Biochemist: This site on toxin Doc, from Actinomycetes, mixes greasy leucines, valines and alanines with charged groups and amides. A binder has to cover the hydrocarbon without leaving polar groups stripped of water and short of partners.

The target sequence is: MELRIDIRWLLDRQERVLGKELEVRDYSGLVAAIARHRVNTPHLDVGEPDAYWRAAALLDTIVLQRPLPARNELYGRAVAEAYLEVSGETLAASQQEWIQLIQDIRALRLTAYDIADRLRSWRQI

The starting design, an 81-residue minibinder, is: NKKEEIKQELKITLYAVFNALIKYIALILKQTKEELKKSDDGDEKKEIIKEAIKAIIKVIIEDSKAFAEIIYEYYEKLENQ

This is the structural model for those sequences.
């Protein structure tokens, strides 16, 4: 079973990345991110969820549900990077590649599987 | 009472995922409306609508899986009390 995180993990990442001054405005967005990343049922098109899919679910939900009053894109990226790091993965992506991915997420043109594919393409072996 | 706490956590989590789903569908519809306003081509409009429907169906399917996982975890927690 892949790494499962909880809301305390997300709140710790928020404090570490953004400090105590940027409080969570909408906890339901964080609860939704946690619930979505836990899915174990294979998707019809791509097979079983992996760490990249779970990171994608966290990133997608945080960016779109906007649990913070500001800087949700930075937070979502930090969560996805931390999740993959704890899962034993290392990414090699430029700042521009991250900006483009998040812009594409906000354009509502990517599924979690598309996001996972993009993250997976950044894997550093 | 730990069982009551578990039931309350289940309720909060289900509501959170449901609210997130509703917000996501609303975002898709809002963006679809804006894209349709920009289009003057009927075939392009049909494609915009098809993509919106696909996006809505995909998120409903994903959240249905999330609802099932939440309910299963609730059952497991209660059995372990």
């Amino acid at each position: 079973m892949e790494l499962r995180i909880d809301i305390r993990w997300l709140l710790d990442r928020q404090e570490r990345v953004l400090g105590k001054e940027l409080e969570v405005r909408d906890y339901s967005g964080l609860v939704a991110a946690i619930a979505r990343h836990r899915v174990n049922t294979p998707h019809l098109d791509v097979g079983e969820p992996d760490a990249y899919w779970r990171a994608a679910a966290l990133l997608d939900t945080i960016v779109l549900q906007r649990p913070l009053p500001a800087r949700n894109e930075l937070y979502g990226r930090a969560v996805a990077e931390a999740y993959l790091e704890v899962s034993g993965e290392t990414l090699a992506a430029s700042q521009q590649e991250w900006i483009q991915l998040i812009q594409d997420i906000r354009a509502l043109r990517l599924t979690a599987y598309d996001i996972a594919d993009r993250l997976r393409s950044w894997r550093q072996i | 009472n730990k069982k009551e706490e578990i039931k309350q956590e289940l309720k909060i989590t289900l509501y959170a995922v449901f609210n997130a789903l509703i917000k996501y569908i609303a975002l898709i519809l809002k963006q679809t409306k804006e894209e349709l306003k920009k289009s003057d081509d009927g075939d392009e409009k049909k494609e915009i609508i098809k993509e919106a429907i696909k996006a809505i169906i995909k998120v409903i399917i994903e959240d249905s899986k999330a609802f099932a996982e939440i309910i299963y975890e609730y059952y497991e927690k209660l059995e372990n009390q």

How do the two meet?

Structural biologist: The structures and outcomes here are all computed predictions, judged at the interface, rather than measurements. The binder's first helix runs past the target's Ser28, Val31, Gln65, Leu64 and Leu108. Its second helix touches the target's Ala35, Val39 and Asn40 and forms salt bridges with Arg4, Arg36 and Arg38.

Biochemist: What does Asp63→Tyr do in the binder's second helix?

Structural biologist: It is predicted to strengthen binding. Asp63 forms a salt bridge with the target's Arg36, whereas tyrosine lies against that arginine and the binder's Glu62 takes over the salt bridge. Arg36 thus gets both an aromatic neighbour and a countercharge, which may explain the gain. Elsewhere, binder Leu27 meets target Leu64, and binder Lys58 eases off target Thr111. This becomes the working design, the baseline for comparison.

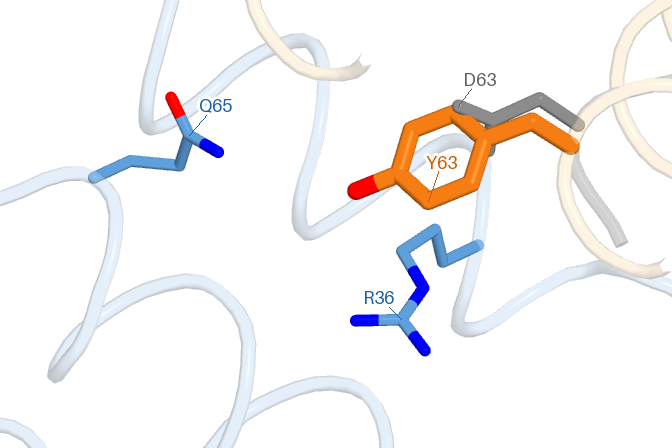
Asp63→Tyr, with the old side chain in gray, the new one in orange, and the target's Arg36 and Gln65 in blue. The close-ups each come from a single predicted structure, whose polar contacts are dashed; the text goes by what most predictions agree on, which may be fewer bonds.

Biochemist: And Ala20→Thr, in the first helix?

Structural biologist: The modelled interface deteriorates. Ala20 rests against the target's Gln65 and hydrogen-bonds to it through the backbone. Threonine keeps both interactions and also touches target Ala32, so no lost contact explains the result. Its branched, polar side chain may fit poorly in a tight space.

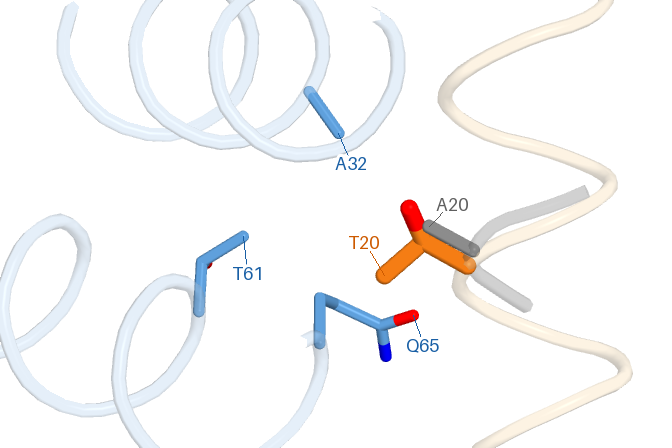
Ala20→Thr beside the target's Ala32, Thr61 and Gln65.

Biochemist: How does Ala20→Tyr fare?

Structural biologist: Predicted binding weakens sharply. The design has no reliable placement on the target, so I cannot say what replaces alanine's contacts with target Gln65. A ring is probably too bulky where the binder's backbone comes so close.

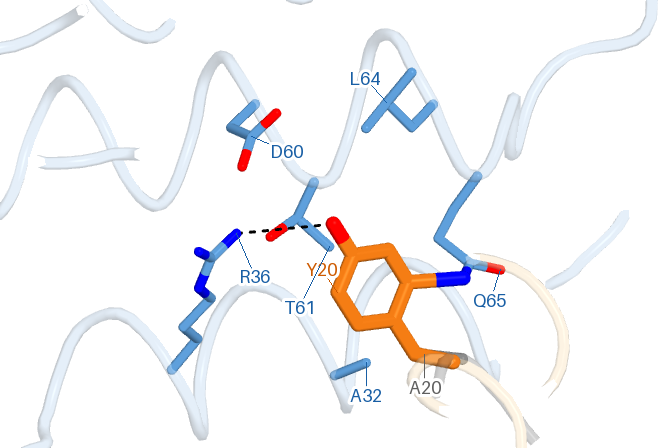
Ala20→Tyr among the target's Ala32, Arg36, Asp60, Thr61, Leu64 and Gln65.

Biochemist: What about Ala16→Lys, one turn earlier?

Structural biologist: This is predicted to weaken binding greatly. Ala16 sits against the target's Ser28 and Val31, but with lysine the arrangement of the complex becomes uncertain. Its length, its positive charge or both may be hard to accommodate.

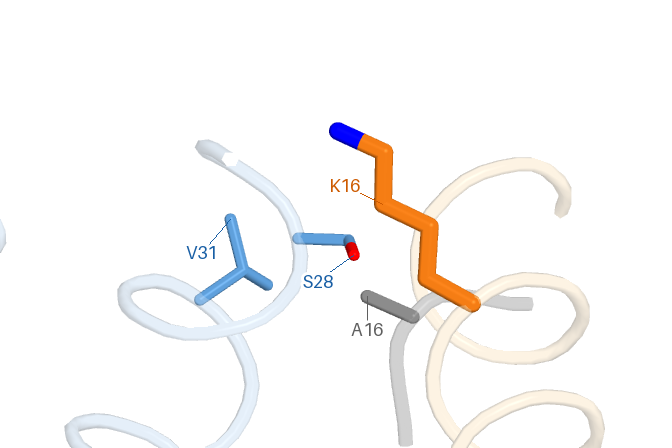
Ala16→Lys, laid onto the earlier design's pose, near the target's Ser28 and Val31.

Biochemist: Suppose Thr13→Val and Leu27→Ile come together in the first helix.

Structural biologist: Then the modelled interface deteriorates. In the working design, Thr13 touches target Val31 and Leu27 touches target Leu64; the new contacts are too uncertain to describe. One substitution replaces a hydroxyl with a methyl and the other moves a branch toward the backbone, but their effects cannot be separated.

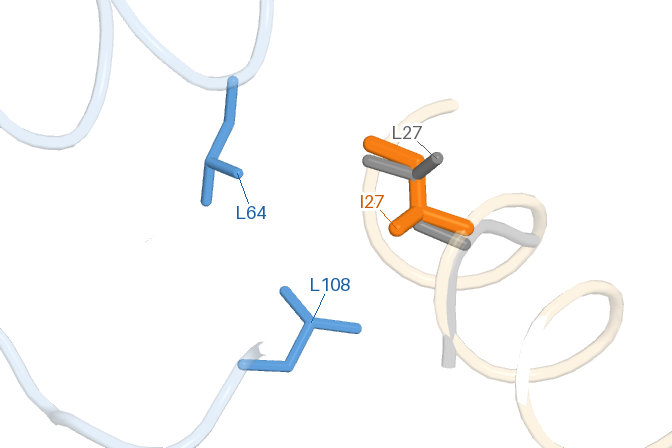
Leu27→Ile with the target's Leu64 and Leu108.

Biochemist: What happens with Leu27→Tyr alone?

Structural biologist: Binding is predicted to weaken a great deal. Leucine's contact with target Leu64 gives way to a complex with no dependable geometry. A broad, rigid ring may be a poor replacement for that aliphatic side chain.

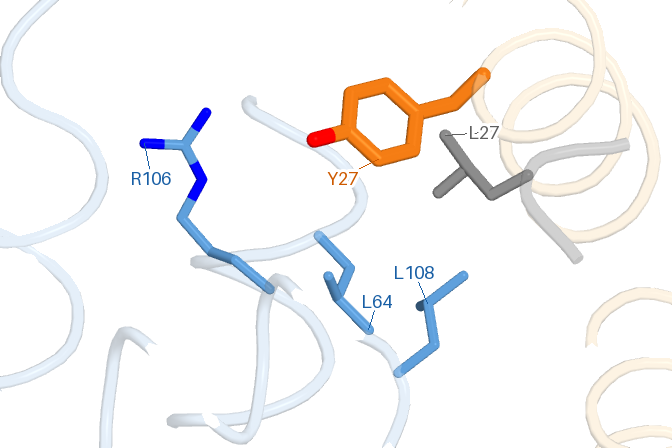
Leu27→Tyr near the target's Leu64, Arg106 and Leu108.

Biochemist: Back at binder position 16, what does Ala16→Asp do?

Structural biologist: Predicted binding is essentially unchanged. Aspartate lies against the target's Ser28 and Val31 just as alanine does. The position evidently tolerates a short acid, suggesting that lysine's trouble is its reach or the sign of its charge. The working design keeps alanine.

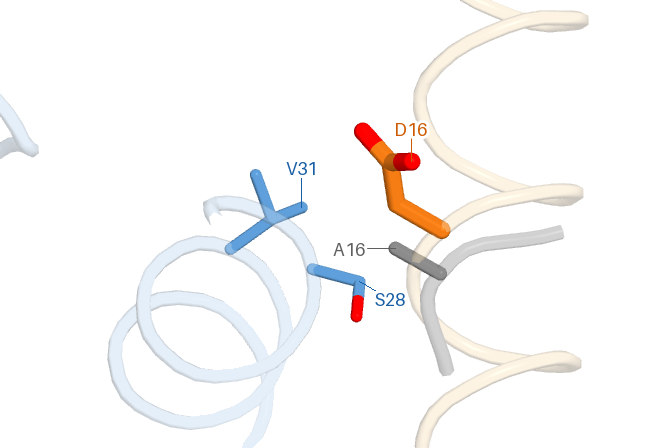
Ala16→Asp beside the target's Ser28 and Val31.

Biochemist: And Ala55→Lys, in the second helix?

Structural biologist: The modelled interface improves. Alanine has no consistent contact with the target, while lysine reaches the backbone of Leu108 in a target loop. Its ammonium group can donate a hydrogen bond to the carbonyl there, a plausible source of the gain. Lys55 joins Tyr63 in the working design.

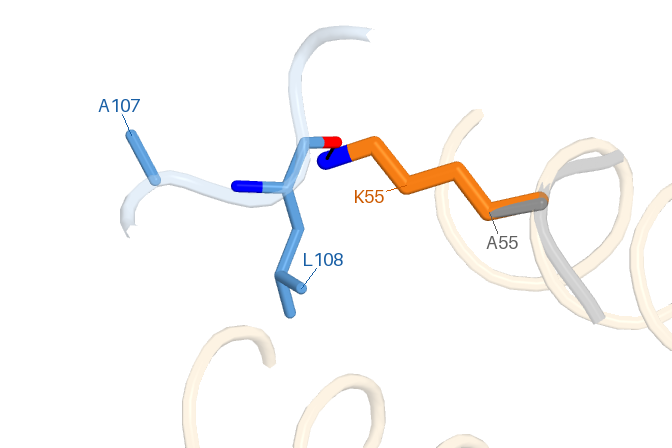
Ala55→Lys with the target's Ala107 and Leu108.

Biochemist: What comes of Tyr24→Ser in the first helix?

Structural biologist: The modelled interface holds about level. Tyrosine leans on target Leu64, whereas serine hydrogen-bonds to target Gln65, and binder Glu69 loses its packing against target Asn40. The new polar interaction may offset the lost packing. Tyr24 stays.

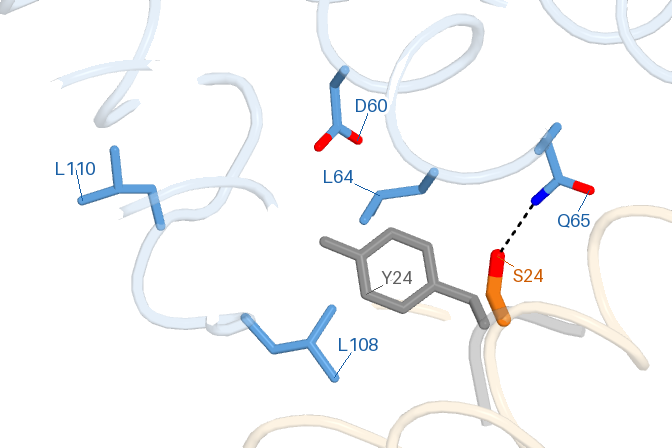
Tyr24→Ser among the target's Asp60, Leu64, Gln65, Leu108 and Leu110.

Biochemist: How does the design with Leu27→Phe compare?

Structural biologist: It is predicted to weaken binding substantially. Phenylalanine keeps leucine's contact with target Leu64 and adds target Leu108, while binder Glu69 again loses packing against target Asn40. Those contacts hardly explain so large a drop. As with tyrosine, I suspect the ring's shape.

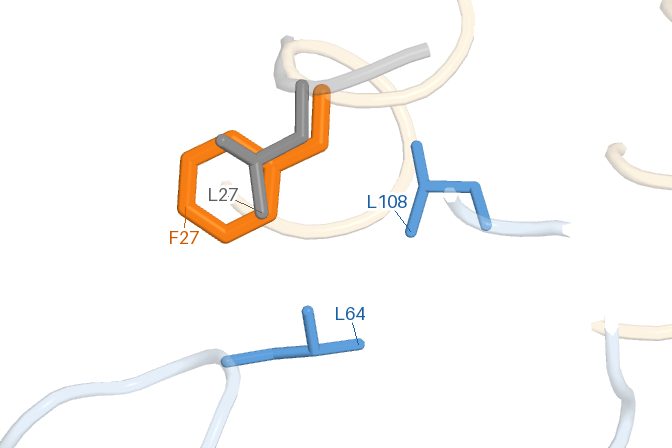
Leu27→Phe beside the target's Leu64 and Leu108.

Biochemist: What about changing that second-helix glutamate itself, with Glu69→Leu?

Structural biologist: Predicted binding weakens. Glutamate nestles against Val39 and Asn40 in a target loop and hydrogen-bonds to Asn40. Leucine retains only the Val39 contact. Its side chain cannot hydrogen-bond, so leaving the asparagine without that partner is the likely cost.

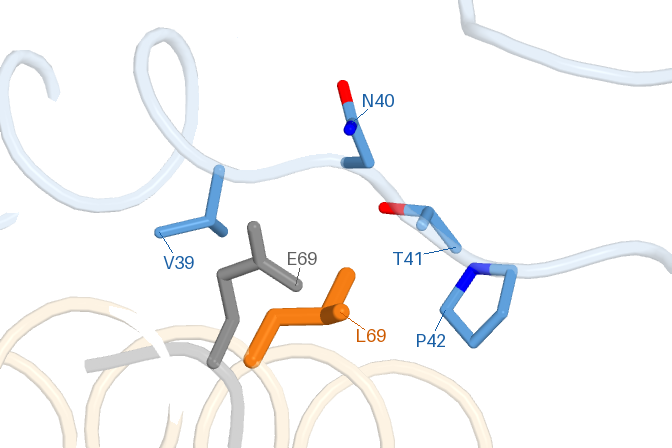
Glu69→Leu near the target's Val39, Asn40, Thr41 and Pro42.

Biochemist: What does Leu27→Tyr do now that Lys55 is present?

Structural biologist: The modelled interface again deteriorates severely. Tyrosine keeps the contact with target Leu64, adds Arg106 and Leu108, and hydrogen-bonds to the Arg106 backbone. Binder Asn19 also gains a hydrogen bond to target Ser28, but binder Lys55 now merely touches Leu108 without bonding to its backbone. That loss is unlikely to be the whole cause, since tyrosine also fares badly without Lys55. Extra contacts need not mean a better fit.

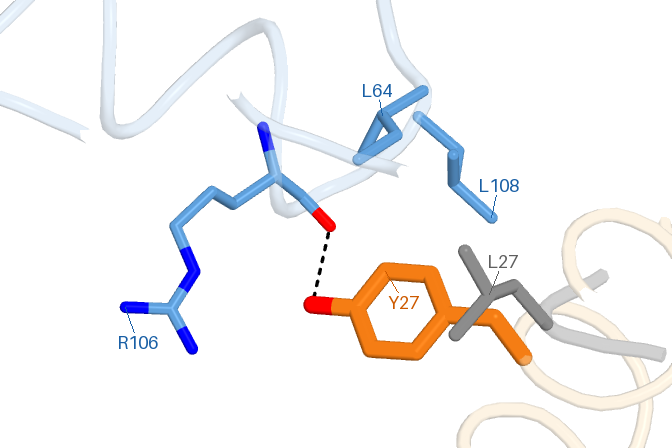
Leu27→Tyr with the target's Leu64, Arg106 and Leu108.

Biochemist: And Lys58→Arg, in the second helix?

Structural biologist: There is no appreciable change in predicted binding. Either side chain only grazes target Thr111, so the guanidinium seems to find little new to do. A hydrogen bond appears between binder Tyr24 and target Asp60 without evident benefit, and Lys58 remains.

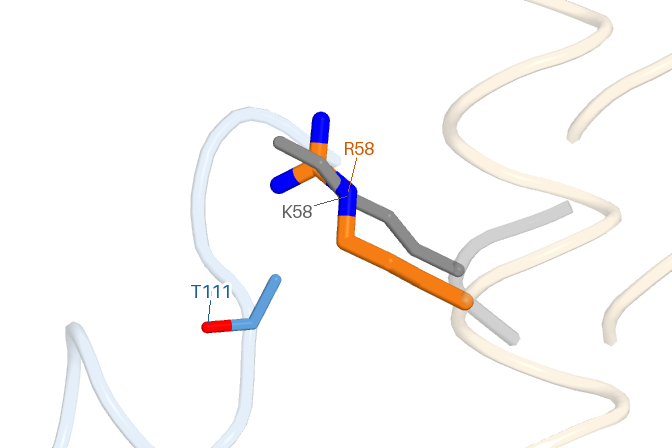
Lys58→Arg beside the target's Thr111.

Biochemist: What results from pairing Ala20→Ile with Leu27→Val?

Structural biologist: Together they are predicted to weaken binding drastically. The original residues contact the target's Gln65 and Leu64, respectively, but this design cannot be placed with any certainty. Isoleucine may crowd position 20, and valine may fall short at 27, though neither can be blamed individually.

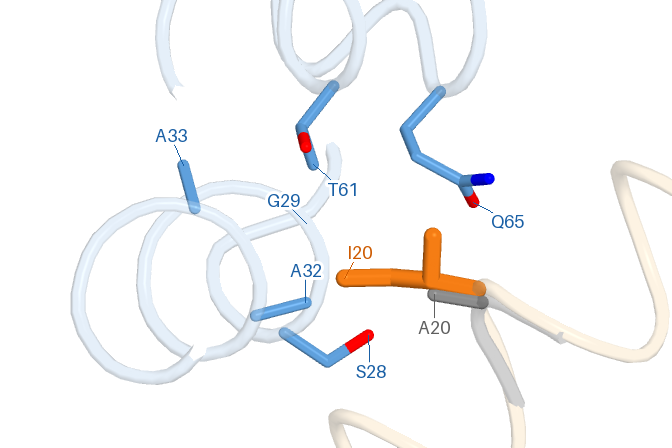
Ala20→Ile, laid onto the earlier design's pose, among the target's Ser28, Gly29, Ala32, Ala33, Thr61 and Gln65.

Biochemist: What does Val17→Leu do in the first helix?

Structural biologist: The modelled interface improves greatly. Valine only brushes Ala32 and Ala35 on a target helix. Leucine, one carbon longer, settles against Ala35, and binder Ala16 gains contact with Ala32. Small alanines leave room above a helix surface, and leucine probably fills it with hydrocarbon. It also generally suits a helix better than valine does. Leu17 is carried forward.

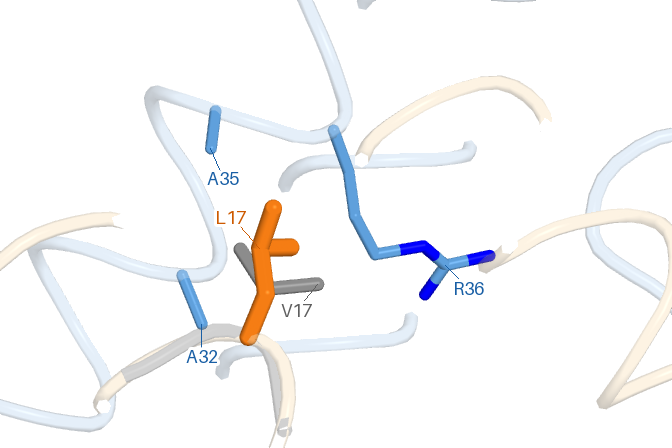
Val17→Leu near the target's Ala32, Ala35 and Arg36.

Biochemist: How about Asn19→Lys in the first helix with Lys65→Tyr in the second?

Structural biologist: The pair is predicted to strengthen binding. Asn19 scarcely reaches target Ser28, whereas lysine hydrogen-bonds to it and forms a salt bridge with target Asp26. Lys65 skims the target's Val39 and Tyr113, whereas tyrosine rests on Val39 and His43. Binder Glu62 and Glu69 gain contacts with target Thr111 and Arg38, respectively, while binder Ala16 loses target Ala32. Charge pairing and ring packing could each help, so neither gets sole credit. Both substitutions enter the working design.

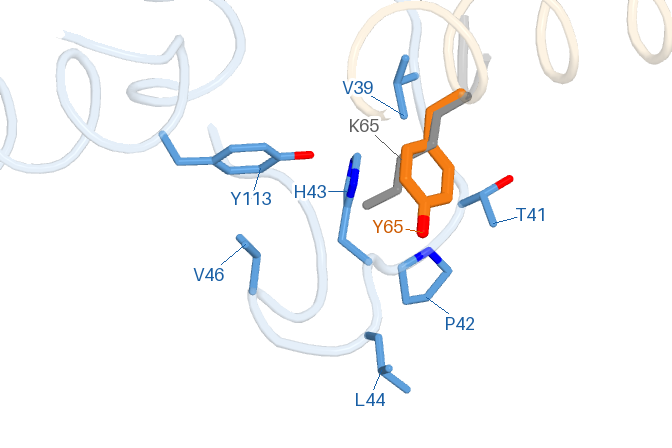
Lys65→Tyr among the target's Val39, Thr41, Pro42, His43, Leu44, Val46 and Tyr113.

Biochemist: What is the effect of Tyr63→Gln?

Structural biologist: The modelled interface deteriorates. Glutamine makes only glancing contact with target Arg36, suggesting that the ring's broad surface matters. Binder Lys58 and Glu62 also lose their packing against target Thr111. Binder Ala16 regains target Ala32, binder Glu69 hydrogen-bonds to target Thr41, and Glu62 escapes the like charge of target Asp60, but these apparently do not compensate.

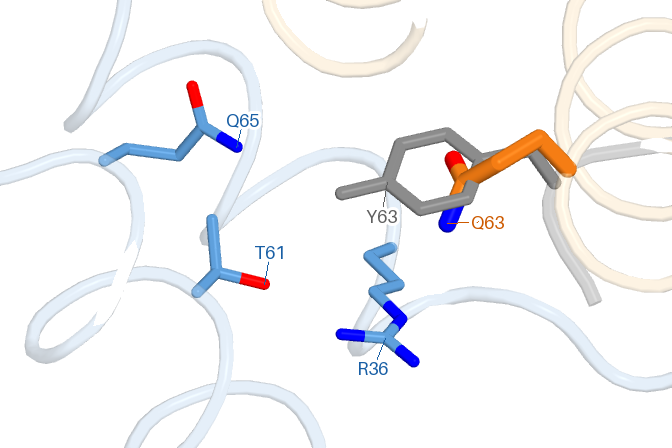
Tyr63→Gln with the target's Arg36, Thr61 and Gln65.

Biochemist: And Ala20→Leu?

Structural biologist: Expected binding weakens sharply. Leucine touches the target's Ala32, Thr61 and Gln65 but loses alanine's backbone hydrogen bond to Gln65. Binder Lys23 shifts from Gln65 to the backbone of target Leu64, and binder Thr13 leaves target Val31. Although binder Ala16 and Tyr65 pick up target Ala32 and Pro42, respectively, the pattern suggests that added bulk nudges the first helix out of place.

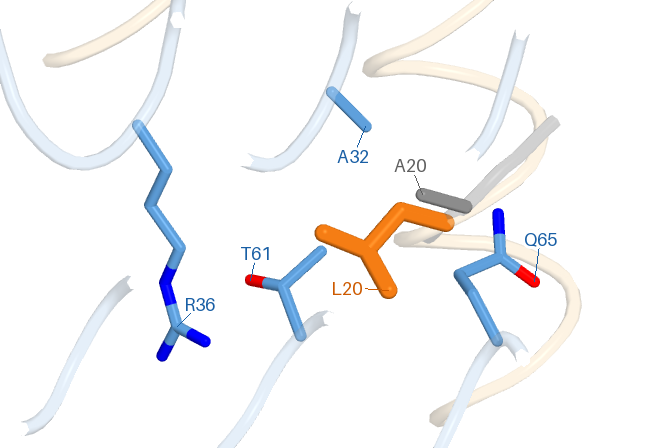
Ala20→Leu beside the target's Ala32, Arg36, Thr61 and Gln65.

Biochemist: Which design comes out best overall?

Structural biologist: The one carrying Val17→Leu, Asn19→Lys, Ala55→Lys, Asp63→Tyr and Lys65→Tyr. It is predicted to bind far more strongly than the start, and its interface is modelled with confidence.

Its sequence is: NKKEEIKQELKITLYALFKALIKYIALILKQTKEELKKSDDGDEKKEIIKEAIKKIIKVIIEYSYAFAEIIYEYYEKLENQ

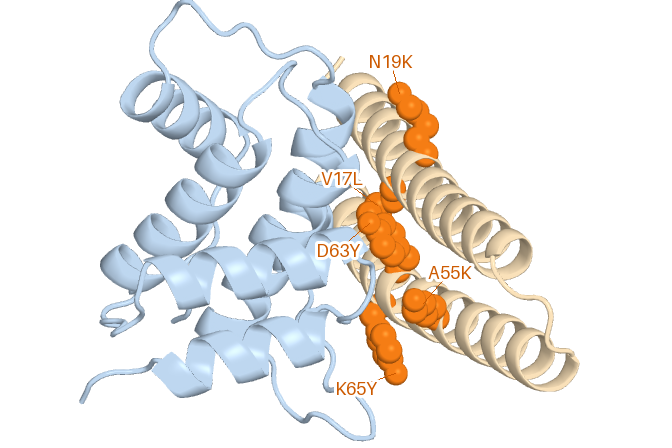
The whole final complex, with the target in pale blue, the binder in pale orange and the side chains that differ from the start as orange spheres.

Biochemist: So what does this target want from a binder?

Structural biologist: On the binder's first helix, the predictions favor closely matched sizes: leucine at 17 over the target's Ala32 and Ala35, alanine at 20 against its Gln65, and leucine at 27 beside its Leu64 and Leu108. On the second helix, they favor tyrosine at 63 with glutamate at 62 around target Arg36, lysine at 55 reaching the target's Leu108 backbone, and glutamate at 69 bonding to target Asn40. Lysine at 19 near target Asp26 and tyrosine at 65 on target Val39 and His43 are supported as a pair.

Binder positions 16, 24 and 58 tolerate aspartate, serine and arginine, respectively, without gain. The predictions argue against enlarging Ala20, placing an aromatic ring at 27 or lysine at 16, and giving up either the ring at 63 or the hydrogen-bonding side chain at 69.